# Nanobody mutations at an interface with ribosomal protein S13

Target, bacterial 30S ribosomal protein S13: MGAPPVLTLAERQAALIKATAARQERARVKEQIKKGVIPLNEVLESQSPAILKMRVKALLEAIPGVGVMRAATIMERIGISEKRRVKGLGAQQLAALKSEFGVNS

Starting binder, a nanobody (VHH): DVQLQASGGGSVQAGGSLRLSCVASQNLSDNWRVGWYRQVPGSQRERVALIARDVILYAGSVEGRFTISRDNAKNSIYLQMNNLKPEDSAVYYCRASRRNEYWGQGTQVTVSS

Here is the predicted structure of the unmutated complex.
């Protein structure tokens, strides 16, 4: 069995650029949730790899009026583990989050 | 209240490009979310791209090929579509939303292999 491929310098630099861009995207998303510009529901519909890797806890805590304690309470009630990422949400959990924040009103 | 007029659709061969435009009947401030959606007959409308201030989101299937932009001075929303594939064929609708949402009438994009 052959050794795993070794990344070139160019490939490592490209990976760093991509990782930096992903972190910046996640930060912008959290800021616009905090400012009320984008609702949680439209973020949850994203297929962006950066967004899909975000922890659900981080998104909830960005919502105005939802701090650490309230986010934890919501997640426990819905059955979402503390480390759960957006890509790991089941259909029922996604629907429950949408109902919690009034998207279906 | 807000009327959106979409244009720029058409027929192209796979690998080609199209630029969609959408003109709003009034100036939209930066706190309006704007986007493009697409729909094939018999399917639900799917989001292709969204702008919410400095947040820009793309569907995974179009990432790297499509670019959404807005020009508030011209009340316009654009979708540059490059390297088009037959599965991109759909009616494309622009959307603007804040408290309420408003939709354009749609523009047909047809990509032949």
């Amino acid at each position: 069995m052959g050794a795993p491929p070794v990344l070139t310098l160019a490939e490592r630099q490209a990976a760093l650029i991509k990782a930096t861009a992903a972190r910046q995207e996640r930060a912008r998303v959290k800021e616009q949730i905090k400012k009320g510009v984008i609702p949680l529901n439209e973020v949850l519909e994203s297929q962006s790899p950066a967004i899909l890797k975000m922890r659900v806890k981080a998104l909830l805590e960005a919502i105005p009026g939802v701090g650490v304690m309230r986010a934890a309470t919501i997640m426990e009630r819905i059955g979402i583990s503390e480390k759960r990422r957006v890509k790991g949400l089941g259909a029922q959990q996604l629907a429950a989050l949408k109902s919690e924040f009034g998207v279906n009103s | 209240d807000v009327q959106l007029q979409a244009s720029g659709g058409g027929s192209v061969q796979a690998g080609g490009s199209l630029r969609l435009s959408c003109v709003a009947s009034q100036n939209l401030s930066d706190n309006w979310r704007v986007g493009w959606y697409r729909q094939v007959p018999g399917s639900q409308r799917e989001r292709v791209a969204l702008i919410a201030r400095d947040v820009i989101l793309y569907a995974g299937s179009v990432e790297g090929r499509f670019t959404i932009s807005r020009d508030n001075a011209k009340n316009s929303i654009y979708l540059q579509m490059n390297n088009l594939k037959p599965e991109d064929s759909a009616v494309y609708y622009c959307r603007a939303s804040r408290r309420n949402e408003y939709w354009g009438q749609g523009t047909q994009v047809t990509v032949s292999s």

Residues are numbered sequentially along each chain, without an antibody numbering scheme. The site on S13 combined helical residues, including Glu25, Arg28, Val29, Gln32 and Glu42, with loop residues at Val37 to Pro39 and Ser46 to Ser48. The starting binder covered much of it with CDR2, while Arg33 in CDR1, Arg47 in the framework and Arg95 in CDR3 converged on target Glu42.

All structures, and every gain, loss or lack of effect described here, were computed rather than measured. Each candidate was made from, and compared with, the best design up to that point, called the incumbent.

## CDR1 and CDR2 across the site

The first candidate combined Arg33 to Met, Ala52 to Ser and Tyr58 to Ser, and came out far behind in the prediction. It could not be placed reliably on the target. Binder Arg33 had formed a salt bridge with target Glu42 and a hydrogen bond to the Val37 backbone, neither of which methionine can reproduce. Ser52 also brought a hydroxyl to where alanine had rested against target Ile38, whereas Tyr58 had only grazed Gln47. The individual costs could not be separated.

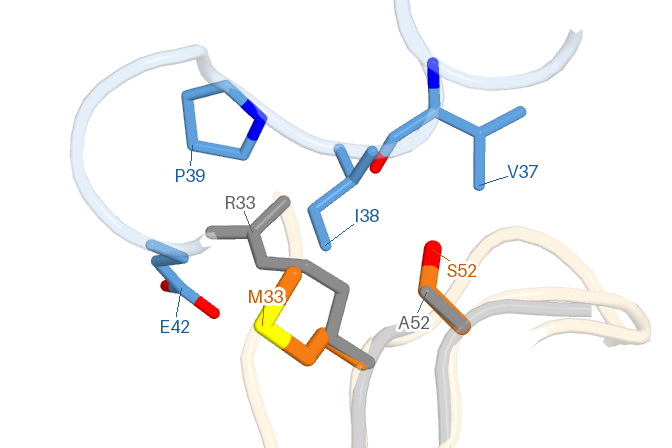
Arg33 to Met and Ala52 to Ser near target Val37, Ile38, Pro39 and Glu42, with old side chains gray, new ones orange and target residues blue. Throughout, dashed lines are the polar contacts of just the one model drawn; a bond that most other predictions lack is treated as absent in the text.

With Arg33 to Asn, Arg53 to Phe and Leu57 to Tyr, predicted binding was much weaker, and no dependable complex emerged. Asparagine may have been too short to cover target Ile38 and Pro39 while reaching Glu42, as arginine had. The other mutations placed rings where binder Arg53 had lain against target Gln32 and Val37, and Leu57 against Ser46. Any of the three could have contributed.

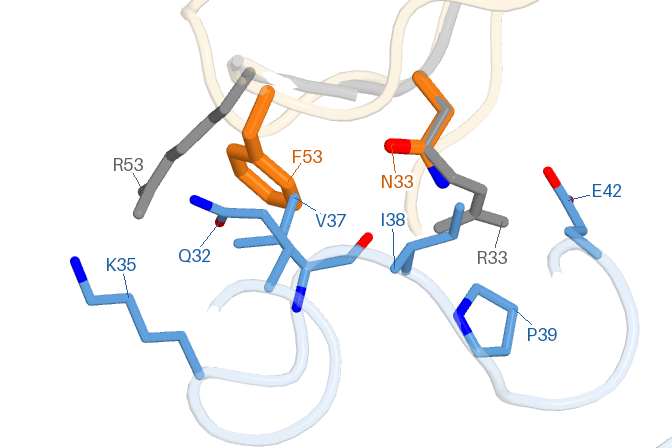
Arg33 to Asn and Arg53 to Phe beside target Gln32, Val37, Ile38 and Glu42.

## CDR2 positions 53 to 57

Val55 to Trp, made alone, was far inferior by the score. The valine had nestled against target Arg28, Val29 and Gln32. The candidate's placement was uncertain, but a plausible reading was that the much larger indole did not fit among the neighbouring side chains of this design.

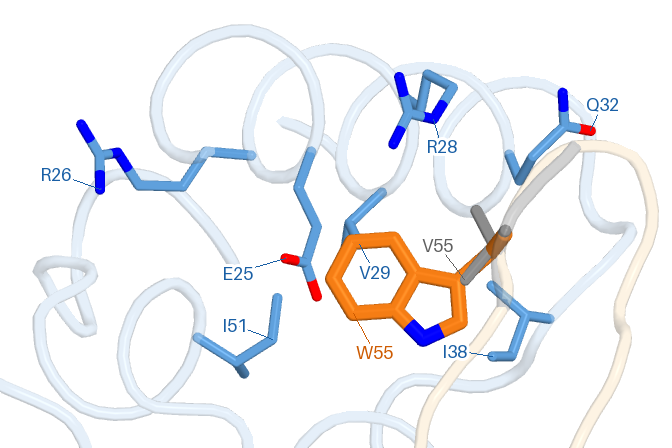
Val55 to Trp among target Glu25, Arg28, Val29, Gln32 and Ile38.

Arg53 to Glu was predicted to impair binding severely. Binder Arg53 sat near the like charge of target Lys35, so charge reversal might have been expected to help, yet the binding mode became unclear. The long arginine side chain's contact with target Gln32 and Val37 may have mattered more than that repulsion.

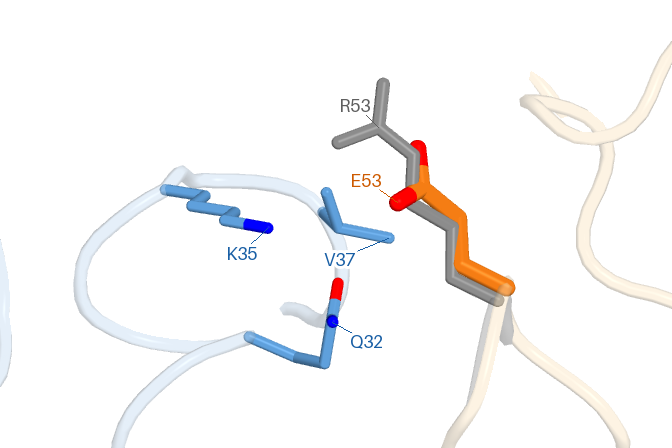
Arg53 to Glu next to target Gln32, Lys35 and Val37.

Leu57 to Asp also came out far behind in the prediction, without a trustworthy structure. Leucine had rested on target Ser46. Aspartate removed nonpolar surface and brought a negative charge near target Glu25, which may have been costly in these surroundings.

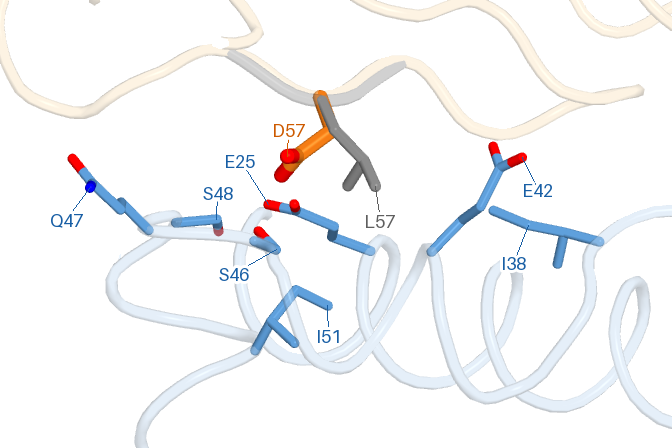
Leu57 to Asp near target Glu25, Ile38, Ser46 and Ile51.

Ile56 to Phe was predicted to improve binding, and this candidate became the incumbent. Both the old and the new side chain made only marginal contact with target Glu25, so the contacts did not explain the gain.

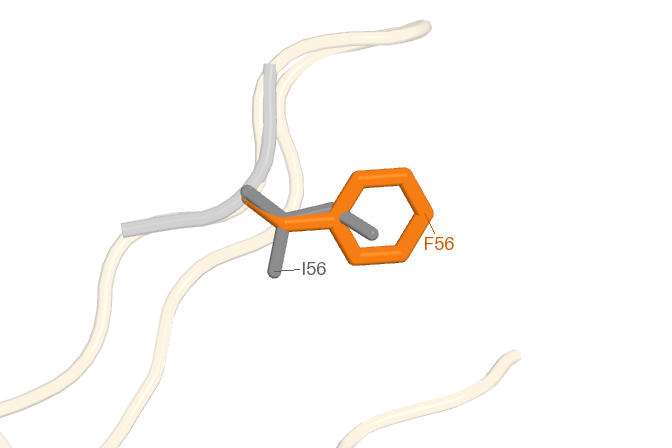
Ile56 to Phe, with no target residue close enough to be drawn.

On the Phe56 background, a candidate joined Trp32 to Tyr, Val55 to Trp and Leu57 to Asp. Predicted binding was stronger, and all three mutations were carried forward. Binder position 32 had no consistent target contact before or after. Trp55 gave up valine's contacts with target Arg28 and Gln32, kept Val29, spread onto Ile38, Val43, Ser46 and Ile51, and hydrogen-bonded to Glu25. Asp57 hydrogen-bonded to target Ser46, although it lay near the like charge of Glu25. Binder Arg47 shifted its salt bridge from target Glu42 to Glu45.

Trp55 and Asp57 had each fared badly alone. Because Leu57 had brushed target Ile38, Ser46 and Ile51, which the indole now covered, shortening residue 57 may have made room for tryptophan, which in turn supplied the missing nonpolar surface. Contributions from Tyr32 or the Phe56 background could not be excluded.

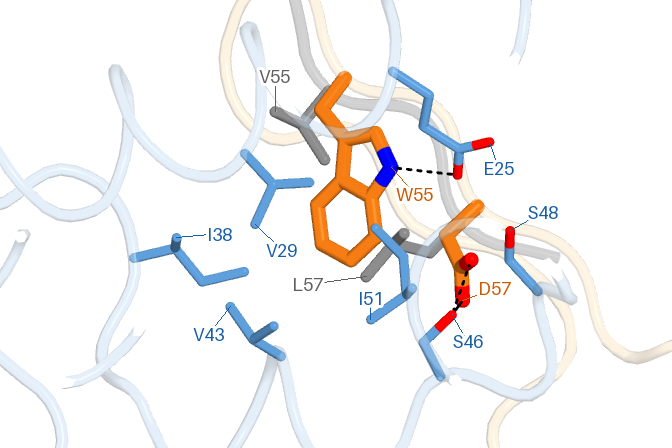
Val55 to Trp and Leu57 to Asp with target Glu25, Val29, Ile38, Val43, Ser46 and Ile51.

## Polar positions in and around CDR2 and CDR3

The combination of Asn31 to Met, Asp54 to Ser and Ser97 to Tyr was far inferior to the new incumbent by the score, and its position on the target was unresolved. Binder Asp54 had lain against target Arg28 and hydrogen-bonded to Gln32, and serine offered neither its charge nor its reach. Asn31 had made no persistent contact and Ser97 had only skimmed target Glu42, which made position 54 the likeliest cause, though an unproven one.

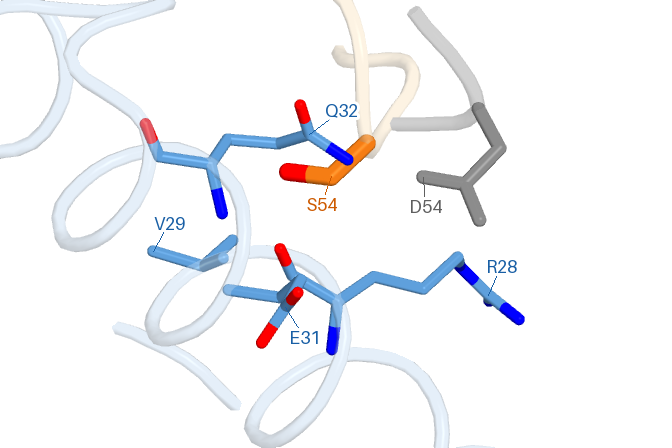
Asp54 to Ser beside target Arg28, Val29 and Gln32.

Arg53 to Lys, Asp57 to Asn and Arg98 to Leu together were predicted to impair binding greatly. No reliable complex was obtained, although the first two mutations were conservative. Lysine kept the charge but lacked the flat guanidinium group for lying against target Gln32 and Val37. Asparagine removed the like charge near target Glu25 but may have been a poorer hydrogen-bond partner for Ser46. Binder Arg98 had been without a regular target contact.

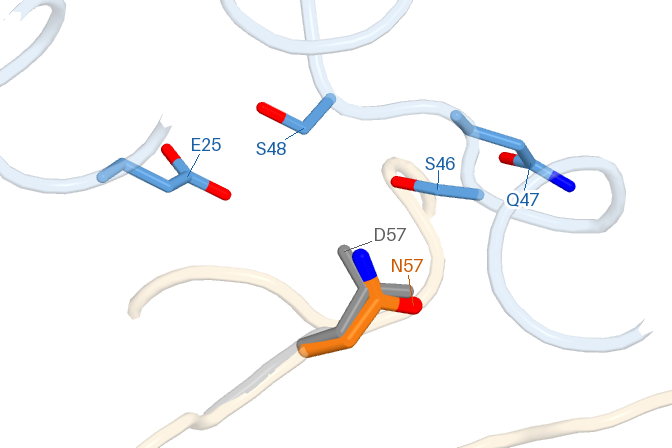
Asp57 to Asn near target Glu25, Ser46, Gln47 and Ser48.

A candidate carrying Arg53 to Thr, Ala59 to Leu and Arg95 to Asn came out far behind in the prediction, with no clear binding mode. Threonine was probably too short to span target Gln32 and Val37, and asparagine could not preserve the salt bridge from binder Arg95 to target Glu42. Leucine added bulk where Ala59 had just reached target Gln47. Blame could not be assigned to a single mutation.

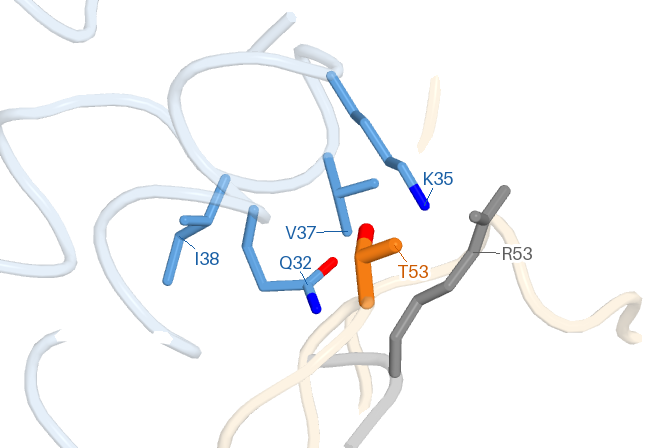
Arg53 to Thr with target Gln32, Lys35, Val37 and Ile38.

Predicted binding was likewise much weaker for Arg53 to Lys, Arg95 to Pro and Ser97 to Phe, and the placement was again doubtful. Besides altering the contact with target Gln32 and Val37, this candidate removed the charge that CDR3 presented to Glu42 and put a ring close by. Proline may also have distorted the binder's backbone. Since lysine at 53 appeared only in combinations, its own effect remained unknown.

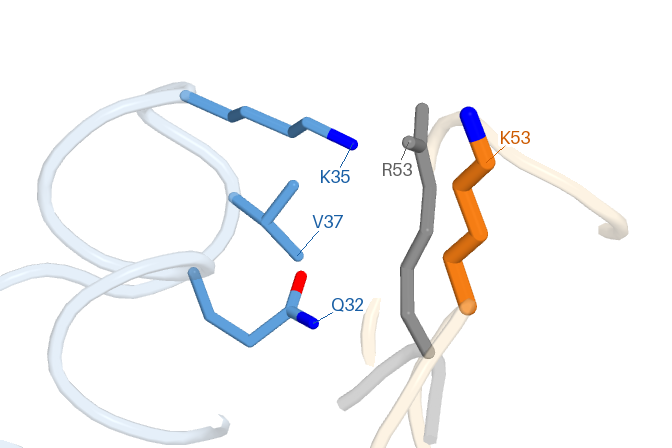
Arg53 to Lys beside target Gln32, Lys35 and Val37.

Arg95 to Glu, as a single mutation, was far inferior by the score and left no credible arrangement of the two proteins. It replaced the salt-bridge partner of target Glu42 with a second carboxylate. Lost attraction and added repulsion were a reasonable explanation, consistent with the poor showing of both candidates that had neutralized position 95.

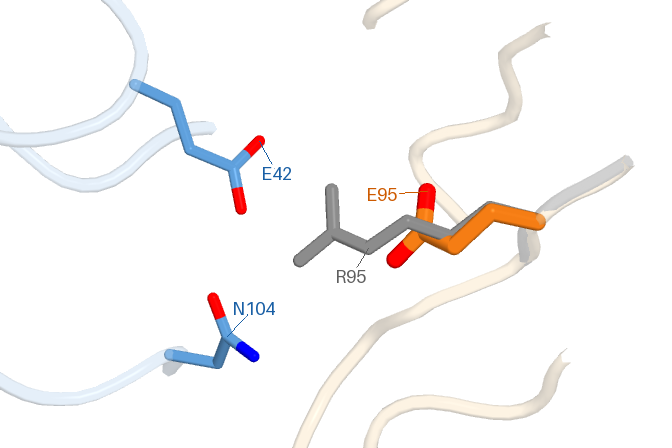
Arg95 to Glu near target Glu42 and Asn104.

## The patch between target Glu25 and Ser46

Asp57 to Leu, which restored the starting residue, was predicted to impair binding severely, and the complex became ill-defined. The mutation relieved the like charge near target Glu25 but removed the hydrogen bond to Ser46. It also recreated the pairing of binder Trp55 with Leu57 that had fared badly earlier, supporting the inference that the two competed for space.

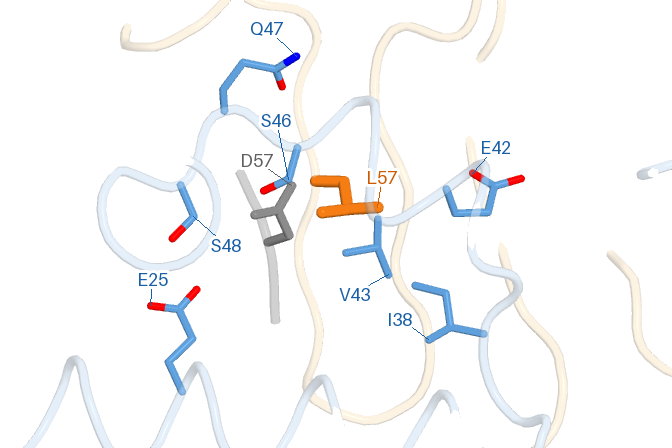
Asp57 to Leu among target Glu25, Ile38, Val43 and Ser46.

Trp55 to Ile came out far behind in the prediction, with no settled position on the target. Isoleucine could not hydrogen-bond to target Glu25 and was probably too small to cover Val29, Ile38, Val43 and Ile51 together. As with the earlier pairing of Val55 and Asp57, a small branched residue seemed insufficient once Leu57 was gone.

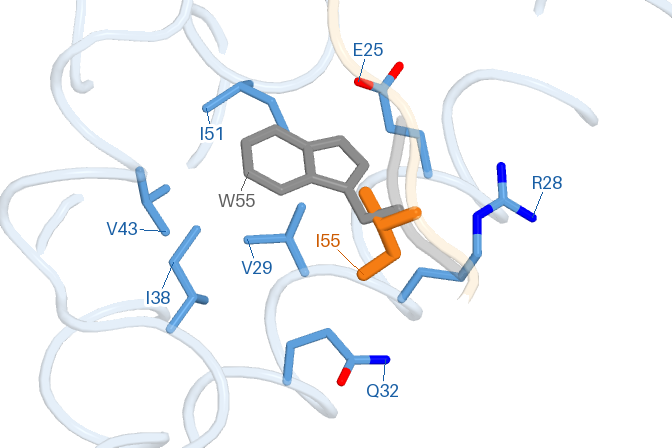
Trp55 to Ile facing target Glu25, Val29, Ile38, Val43 and Ile51.

## Around target Val37 and Glu42

For Arg53 to Phe alone, predicted binding was weaker. The ring retained the contact with target Val37 but not that with Gln32. Elsewhere, binder Arg33 lost its packing against target Ile38, while Arg47 regained a salt bridge with Glu42. Phenylalanine thus appeared to replace only part of what arginine had supplied.

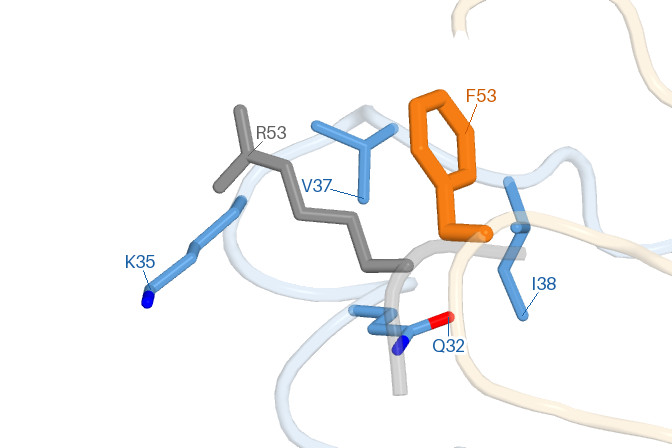
Arg53 to Phe next to target Gln32, Lys35, Val37 and Ile38.

Arg33 to Ser, Leu50 to Phe and Trp55 to Gly were jointly predicted to impair binding greatly, and no convincing complex was found. Glycine removed the whole indole from the target's nonpolar patch, while serine was presumably too short to replace Arg33 along target Val37 to Pro39 and Glu42. Any benefit from enlarging binder Leu50, which had lightly touched target Ile38 and Glu42, could not be discerned.

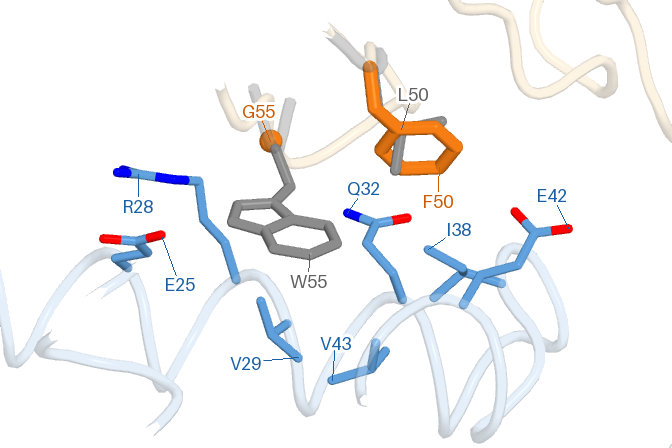
Trp55 to Gly and Leu50 to Phe with target Glu25, Val29, Ile38, Glu42 and Val43.

Arg53 to Tyr was inferior by the score. Like phenylalanine, tyrosine lay against target Val37 and lost Gln32, despite its added hydroxyl. Binder Arg47 gained a salt bridge with target Glu42, and Trp55 also came against that residue, but these additions apparently did not compensate.

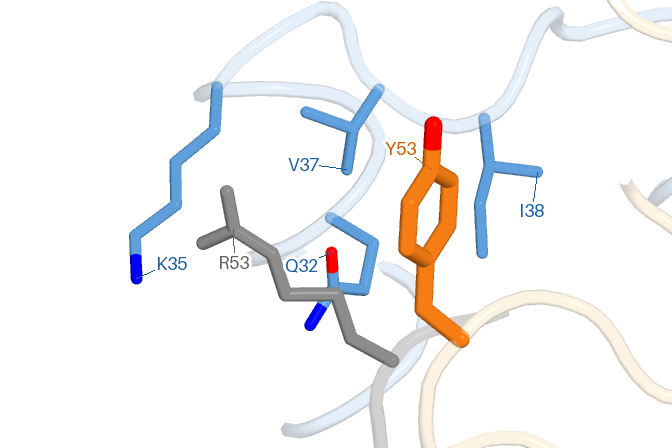
Arg53 to Tyr beside target Gln32, Lys35, Val37 and Ile38.

Arg33 to Tyr came out ahead in the prediction and became the incumbent. Tyrosine kept the packing on target Ile38, Pro39 and Glu42 and exchanged the salt bridge with Glu42 for a hydrogen bond, while giving up the Val37 contacts. Binder Leu50 settled against target Ile38, and Arg47 moved its salt bridge from Glu45 back to Glu42. A rigid ring may have suited the nonpolar Ile38 and Pro39 surface, with binder Arg47 and Arg95 still balancing the charge of Glu42.

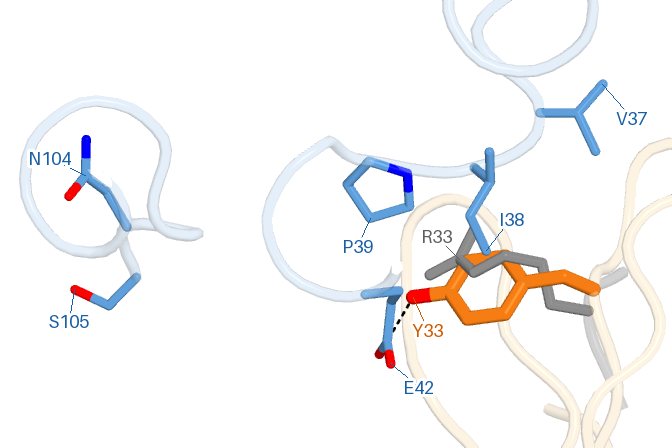
Arg33 to Tyr against target Val37, Ile38, Pro39 and Glu42.

## The interface as a whole

The best design overall carried Trp32 to Tyr, Arg33 to Tyr, Val55 to Trp, Ile56 to Phe and Leu57 to Asp. It was far superior to the starting binder by the score, and its interface was predicted with confidence. The modelled complex also included a salt bridge from binder Asp54 to target Arg28 and a hydrogen bond from the binder's Gly60 backbone to target Gln47.

Final sequence: DVQLQASGGGSVQAGGSLRLSCVASQNLSDNYYVGWYRQVPGSQRERVALIARDWFDYAGSVEGRFTISRDNAKNSIYLQMNNLKPEDSAVYYCRASRRNEYWGQGTQVTVSS

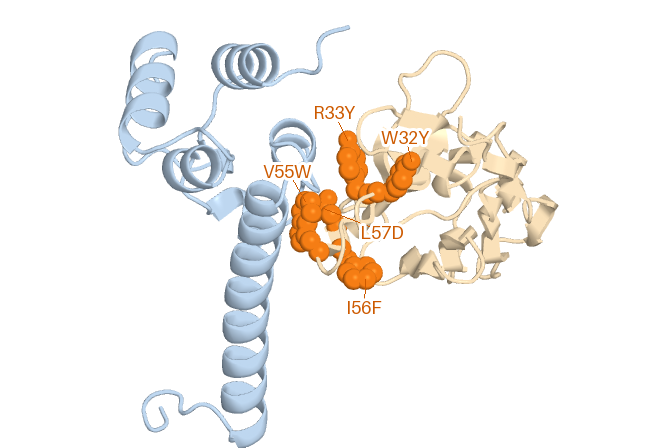
The whole final complex, with the target pale blue, the binder pale orange and side chains that differ from the start shown as orange spheres.

The predictions favored a large aromatic side chain at binder position 55, covering target Val29, Ile38, Val43 and Ile51 and donating a hydrogen bond to Glu25. They favored it in partnership with a short polar residue at 57, here aspartate bonded to target Ser46. At position 33, tyrosine provided both a ring for target Ile38 and Pro39 and a hydroxyl for Glu42, with positive charge supplied by binder Arg47 and Arg95. Arginine remained the preferred residue at 53, spanning target Gln32 and Val37 despite the nearby Lys35. Asp54 complemented target Arg28, although it was never tested alone, and Phe56 was favored for reasons the contacts did not reveal.

The predictions argued against an acidic residue at binder position 53 or 95, and less strongly against phenylalanine or tyrosine at 53. They also disfavored pairing Trp55 with Leu57, or Asp57 with a small residue at 55, so these two positions were best chosen together.